User: The target is RsmD, the 16S rRNA (guanine(966)-N(2))-methyltransferase from Bacillota.

Target sequence: MSQPRVIGGIAKGKRLKTRNVKHLRPATDFVKEALFNILMLCVPGSRFLDLFAGTGSIGIEALSRGADKVCFVERDPLNVKLIKENLQITGFSEQAEIYTKDVFQALNLIHQKEYQFDIIFVDPPFRQGLLVPTVEKIWELRILAAGGCIITRSAKGEKNHFSKQPHREERYGDSILHFFKYN

Starting binder: SEEKKERIEKLMEELRKLFQELYNKYIEQVKKGKPGLAKEDLEAFLAEAKKKHFSKATPEMIEWLEKAKNSRDFQDVLKLVGLIRKNLRRIAEE

Co-folded model of the target and the binder:
């Protein structure tokens, strides 16, 4: 498997560690570039939540592009080890908080801490029925700041029945990105 | 108040547009194989940002304004833009 890398920002070109497991499929460089071109103006100074973080590729990209802090949620301890290593490689360890927990447990803890996020990225394993319940929990817990955005990644053709409709949809190969405003 | 929220949203949108213009010029420089920002482009950005966003500036914003001006490094501009956005959120919450 080719090594993912930081595409833009102050850590551009840094190579990130990964491991070869079937369900650990980080967003391609193409999807990352496209996502952060759309988010470019929102990322500087943002509080960013990377749900289902995997190797931390998305959250680390946000840090490289000027996010203030990233919270990473990943339940697999082997993936958490990779996130920590990648934060050290890129020099962002002090701007990161890591939850080694199931997403719903992490969201409850985040709510109890009264954290607010400007950008929330939701990238569960495709077609596992996790996307809608996660987005609904985010709305329920009101952890998205005013003017904030939820971005989901799902597979092409995956049916997801959200209670609130996305305001924007973008297709990149076999991935669909949906964007939800707090309004 | 609703008037305060609308004013902050307007300031956020103005910052977005200003930053987008600078970013586009920065990318043109990168495509030409040149590092950094052209002096006149950066100075125009910093002057407009100072005019519109610095009435309640924090000491850190003032520090990074000078750092970005002197270095002409896009990383320092990113830091400054982030600080401006944080300050606008702070003002909105007052």
């Amino acid at each position: 498997m080719s090594q993912p890398r930081v595409i833009g920002g102050i850590a551009k070109g840094k190579r990130l560690k990964t491991r070869n497991v079937k369900h650990l499929r980080p967003a391609t460089d193409f999807v990352k570039e496209a996502l952060f071109n759309i988010l470019m103006l929102c990322v500087p100074g943002s509080r960013f939540l990377d749900l289902f973080a995997g190797t931390g590729s998305i959250g680390i990209e946000a840090l490289s592009r000027g996010a203030d802090k990233v919270c990473f949620v990943e339940r697999d301890p082997l993936n958490v080890k990779l996130i920590k290593e990648n934060l050290q490689i890129t020099g962002f360890s002090e701007q990161a908080e890591i939850y080694t927990k199931d997403v719903f447990q992490a969201l409850n803890l985040i709510h109890q801490k009264e954290y607010q996020f400007d950008i929330i990225f939701v990238d569960p394993p495709f077609r596992q029925g996790l996307l809608v319940p996660t987005v609904e929990k985010i709305w329920e817990l009101r952890i998205l700041a005013a003017g904030g955005c939820i971005i989901t990644r799902s597979a092409k053709g995956e049916k997801n029945h959200f209670s609130k409709q996305p305001h924007r949809e973008e297709r990149y190969g076999d991935s669909i990105l949906h964007f939800f405003k707090y309004n | 108040s609703e008037e305060k929220k609308e004013r902050i949203e307007k300031l956020m949108e103005e910052l977005r547009k200003l930053f987008q213009e600078l970013y586009n010029k920065y990318i043109e420089q990168v495509k030409k194989g040149k590092p950094g920002l052209a002096k006149e482009d950066l100075e125009a950005f910093l002057a407009e940002a100072k005019k519109k966003h610095f009435s309640k500036a924090t000491p850190e914003m003032i520090e990074w304004l000078e750092k970005a001006k002197n270095s002409r490094d896009f990383q320092d501009v990113l830091k400054l833009v982030g600080l401006i956005r944080k300050n606008l959120r702070r003002i909105a919450e007052e």

Every structure and outcome here is predicted, with nothing measured.

The binder's Phe19, in helix 1, rests against the target's Leu41. Is the F19Y design a stronger binder than the start, or a weaker one?

Reply: A weaker one, by prediction, so Phe19 stays. The design cannot be placed reliably on the target. Tyrosine's added hydroxyl may be poorly suited to a nonpolar contact.

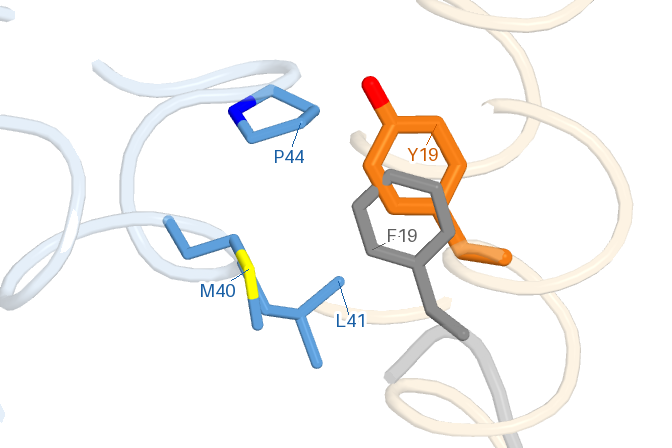
F19Y, with the old side chain gray, the new one orange, and the target's Met40, Leu41 and Pro44 blue. The close-ups each come from a single predicted structure, whose polar contacts are dashed; only those that persist from model to model count as bonds in the text.

User: The binder's Glu13, also in helix 1, has no lasting target contact. How does E13L affect recognition?

Reply: Predicted recognition improves greatly, making this the best design so far. Leu13 only grazes the target's Ala146 and Gly147, but the binder shifts: its Arg16 hydrogen-bonds to the Gly147 backbone, its Tyr23 and Phe74 meet target Leu41, and its Val81 leaves target Pro44. The repositioning may matter more than leucine's own contact.

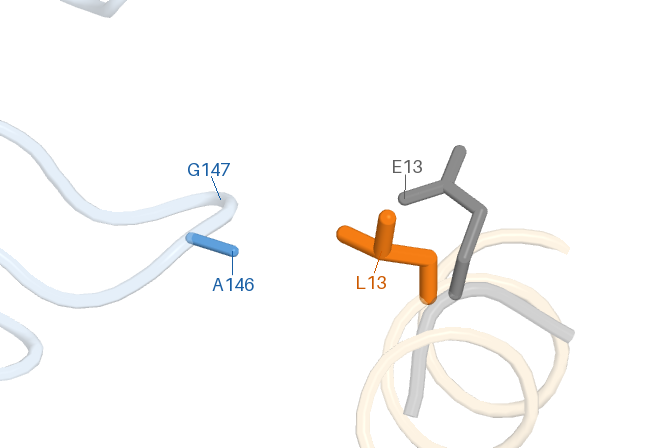
E13L near the target's Ala146 and Gly147, with the old binder laid onto the new pose.

User: In helix 4, the binder's Arg85 hydrogen-bonds to the backbone of target Pro44. Would R85T be a gain or a loss?

Reply: A large predicted loss, so Arg85 stays. Thr85 sits against target Gly45 without that bond. The binder shifts, regaining its Val81 contact but losing those just gained by Arg16, Tyr23 and Phe74. Threonine is probably too short to bond as arginine does.

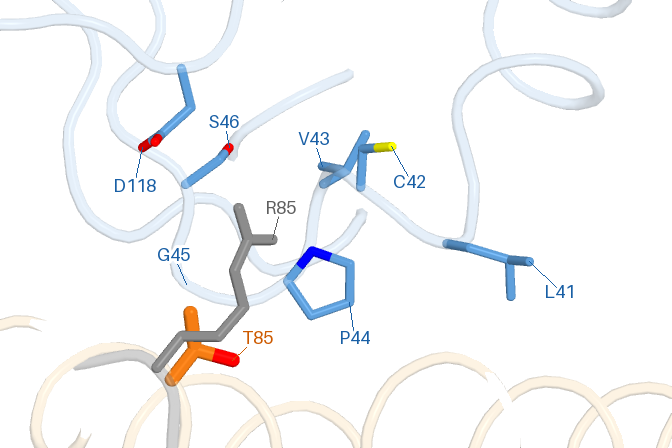
R85T beside the target's Leu41 through Ser46 and Asp118.

User: The binder's Tyr23 touches target Met40 and Leu41, and its Phe74, in helix 4, also touches Leu41. Say whether Y23L with F74L hurts or helps.

Reply: It hurts predicted binding, and neither swap is kept. Leu23 makes no stable contact, Leu74 only brushes Met40, and the binder shifts, losing its Arg16 hydrogen bond. Aromatic rings may cover Leu41 better, though the two swaps cannot be judged separately.

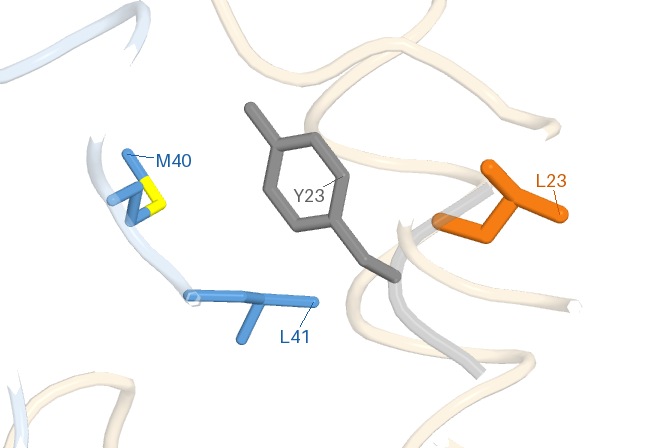
Y23L beside the target's Met40 and Leu41.

User: The binder's Leu13 grazes target Ala146 and Gly147. What would you expect L13Y to do to binding?

Reply: Probably weaken it, so Leu13 stays. Tyr13 finds no lasting partner, and binder Phe74 loses target Leu41. The bulkier ring may fit poorly beside this target loop.

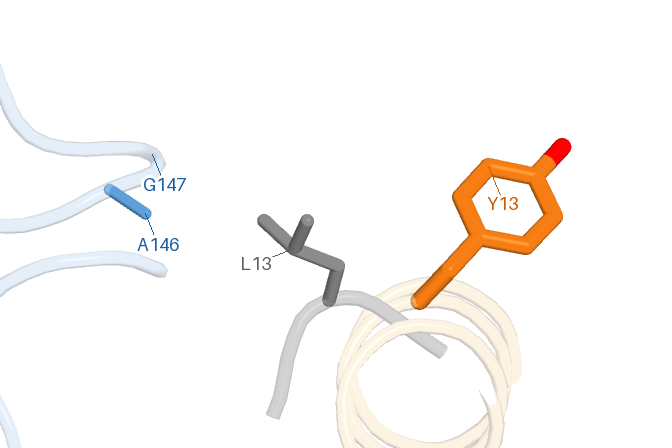
L13Y near the target's Ala146 and Gly147.

User: The binder's Ala47, in helix 2, has no regular target contact. Is the A47E design stronger or weaker than the best design so far?

Reply: Neither; it is predicted to bind about equally, and the swap is not kept. Glu47 also lies away from the target, which probably explains the tolerance. Binder Tyr23 loses target Met40 at no apparent cost.

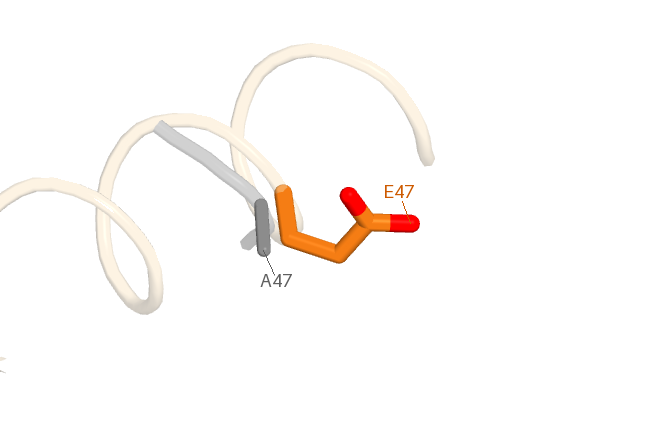
A47E, with no target residue close enough to draw.

User: The binder's Arg89, in helix 4, forms salt bridges with target Asp68 and Asp118, hydrogen-bonds to the target's Gly45 backbone, and lies against its like-charged Arg47. How does R89Y affect recognition?

Reply: Predicted recognition suffers badly, so Arg89 stays. No dependable binding position emerges. Neutral tyrosine cannot form those salt bridges, which may be part of the reason.

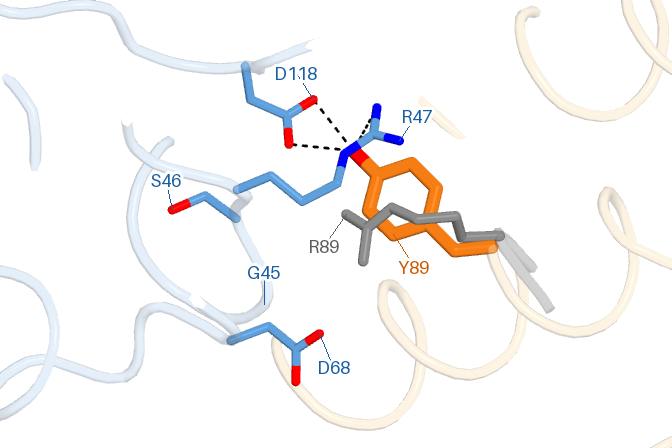
R89Y among the target's Gly45, Ser46, Arg47, Asp68 and Asp118.

User: Would R89K, keeping a positive charge where arginine meets those aspartates, be a gain or a loss?

Reply: A large predicted loss, again with no reliable placement, and Arg89 remains. Charge alone seems insufficient. Arginine's longer reach and broad guanidinium group probably let it engage both aspartates and the backbone at once.

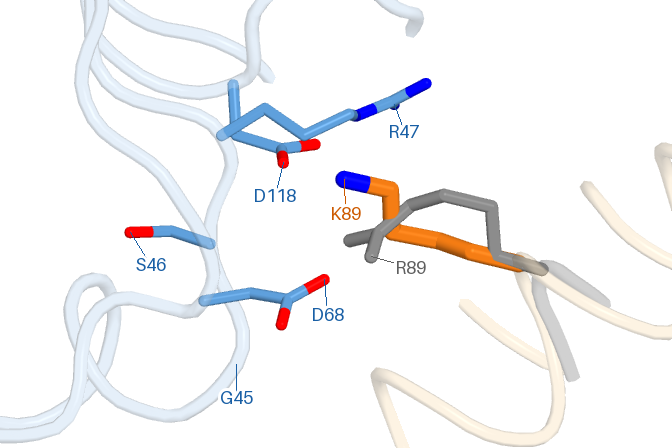
R89K laid onto the earlier design's pose, near the target's Gly45, Arg47, Asp68 and Asp118.

User: Back at binder Arg85, bonded to the target's Pro44 backbone, say whether R85K hurts or helps.

Reply: It hurts in the prediction, though less than threonine, and is not kept. Lys85 hydrogen-bonds to the backbone of target Leu41 and Pro44. That may soften the loss, but the contacts do not explain why arginine does better.

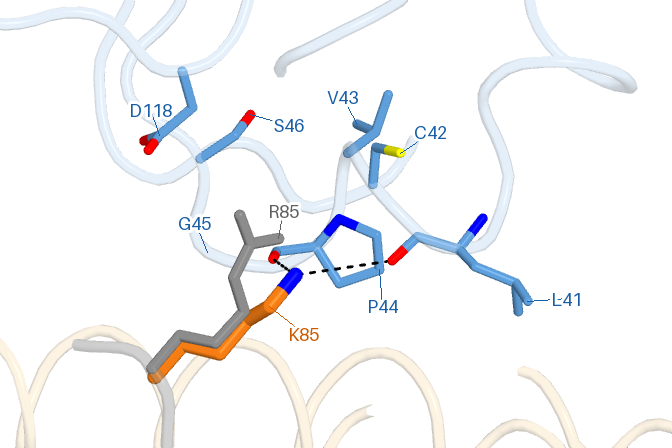
R85K beside the target's Leu41 through Ser46 and Asp118.

User: What would you expect from L13H, replacing the binder leucine that brushes target Ala146 and Gly147?

Reply: I would expect weaker binding, so Leu13 stays. His13 holds no consistent contact, and the other contacts are unchanged. A polar ring may suit this small nonpolar spot less well.

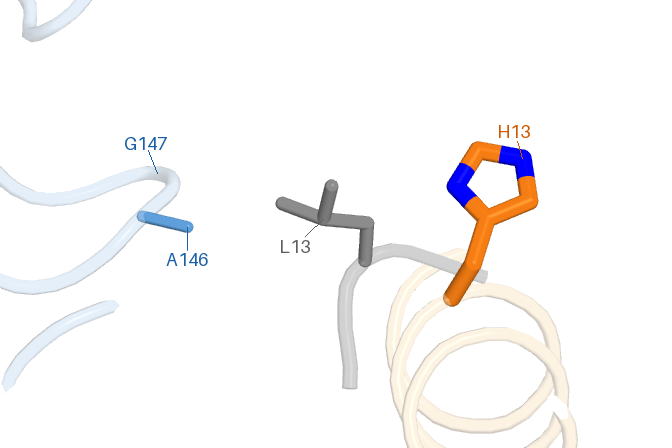
L13H near the target's Ala146 and Gly147.

User: L13E replaces that same lightly touching leucine, and P35T changes a binder loop proline with no stable target contact. Together, do they make a stronger binder or a weaker one?

Reply: Neither; predicted binding is about the same, and the best design so far stands. Neither new residue engages the target, and binder Arg16 loses its hydrogen bond. This is surprising, since L13E reverses a large gain. Thr35 might compensate, but it is not tested alone, and the contacts offer no explanation.

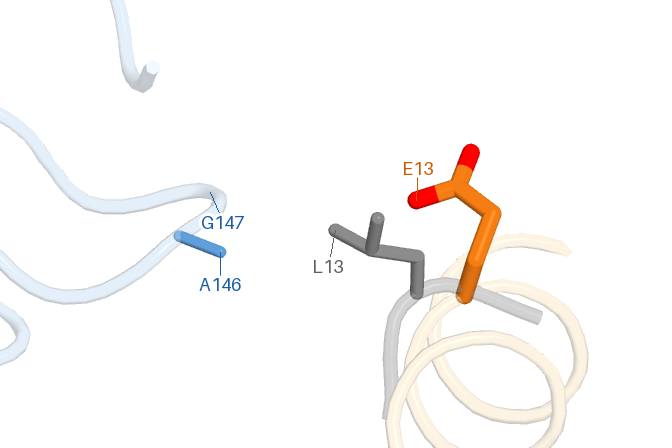
L13E near the target's Ala146 and Gly147.

User: The binder's Arg16, in helix 1, hydrogen-bonds to the backbone of target Gly147. What does R16Q do to recognition?

Reply: Predicted recognition improves greatly, and Gln16 joins Leu13 in the best design so far. It lightly touches target Leu41 and Cys42, while binder Tyr23 loses target Met40. The Gly147 bond appears dispensable. A shorter, neutral side chain may sit more comfortably by the target helix, though such faint contacts hardly explain so large a gain.

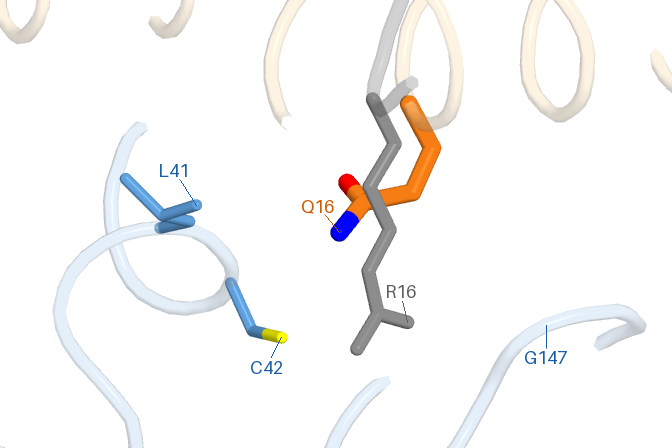
R16Q near the target's Leu41, Cys42 and Gly147.

User: In the binder's helix 1, Glu2 has no lasting target contact and Phe19 rests against target Leu41. Would E2K with F19I be a gain or a loss?

Reply: A predicted gain, and both carry forward. Lys2 stays off the target, Ile19 just skims Leu41, and binder Leu78, in helix 4, now meets Leu41. The smaller isoleucine may make room for that, but neither swap can be credited alone.

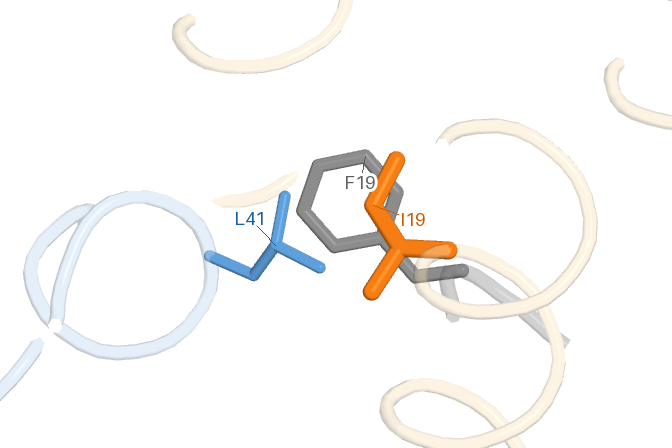
F19I beside the target's Leu41.

User: With binder Ile19 skimming target Leu41, say whether I19R hurts or helps.

Reply: It hurts predicted binding, so Ile19 stays. Arg19 lies against Leu41 and hydrogen-bonds to its backbone. Binder Tyr23 regains target Met40, and binder Arg85 touches target Ser46 and trades its Leu41 backbone bond for one to target Cys42. However, binder Gln20 loses Leu41, and binder Arg89 loses its bond to target Gly45. The new arginine may compete with Arg85 and unsettle its neighbours.

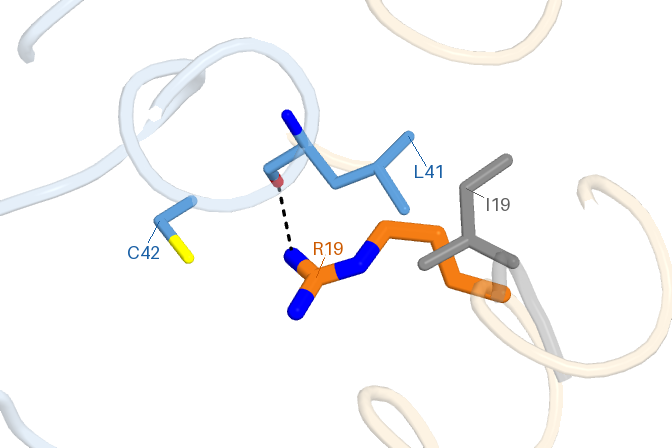
I19R beside the target's Leu41 and Cys42.

User: Binder Arg85 bonds to the backbone of target Leu41 and Pro44, and its neighbour Lys86 forms a salt bridge with target Asp68. What would you expect from R85V with K86R?

Reply: Much weaker predicted binding, so neither is kept. Arg86 preserves the salt bridge, but Val85 merely rests against target Gly45, and binder Leu78 loses Leu41. The missing backbone bonds are the likely cause, as with threonine, although K86R is not tested alone.

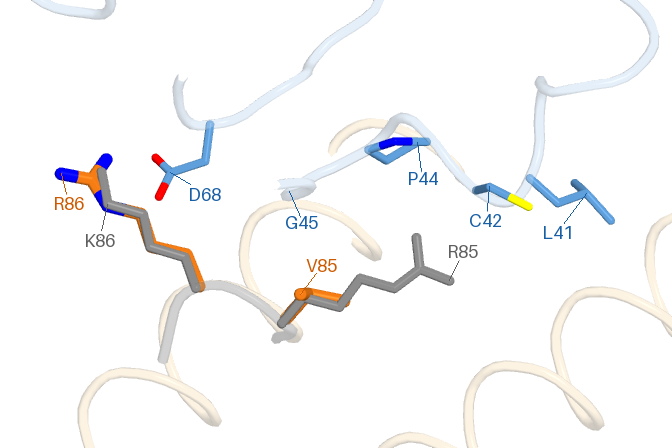
R85V and K86R near the target's Leu41, Cys42, Pro44, Gly45 and Asp68.

User: Which design is best overall?

Reply: The one carrying E2K, E13L, R16Q and F19I. It is predicted to bind far better than the start, with a confidently modelled interface.

Final sequence: SKEKKERIEKLMLELQKLIQELYNKYIEQVKKGKPGLAKEDLEAFLAEAKKKHFSKATPEMIEWLEKAKNSRDFQDVLKLVGLIRKNLRRIAEE

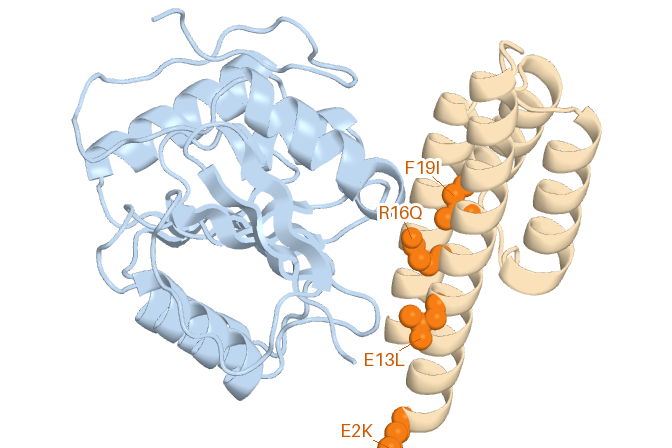
The whole final complex, with the target pale blue, the binder pale orange, and side chains that differ from the start as orange spheres.

User: What does this target want from a binder?

Reply: The predictions favor two arginines on the binder's helix 4: Arg85 to bond with the target backbone at Leu41 and Pro44, and Arg89 to reach target Gly45, Asp68 and Asp118. Even lysine falls short at both. Binder Lys86 adds a positive partner for Asp68.

They also favor surrounding target Leu41 with the binder's Gln20, Tyr23, Phe74 and Leu78, keeping the aromatic pair. Along helix 1, medium-sized, uncharged side chains do best: Gln16, Leu13 (though glutamate matches it when paired with Thr35), and Ile19 (seen only alongside Lys2). They argue against tyrosine or histidine at binder position 13, tyrosine or arginine at 19, and above all a short side chain at 85 or giving up Arg89.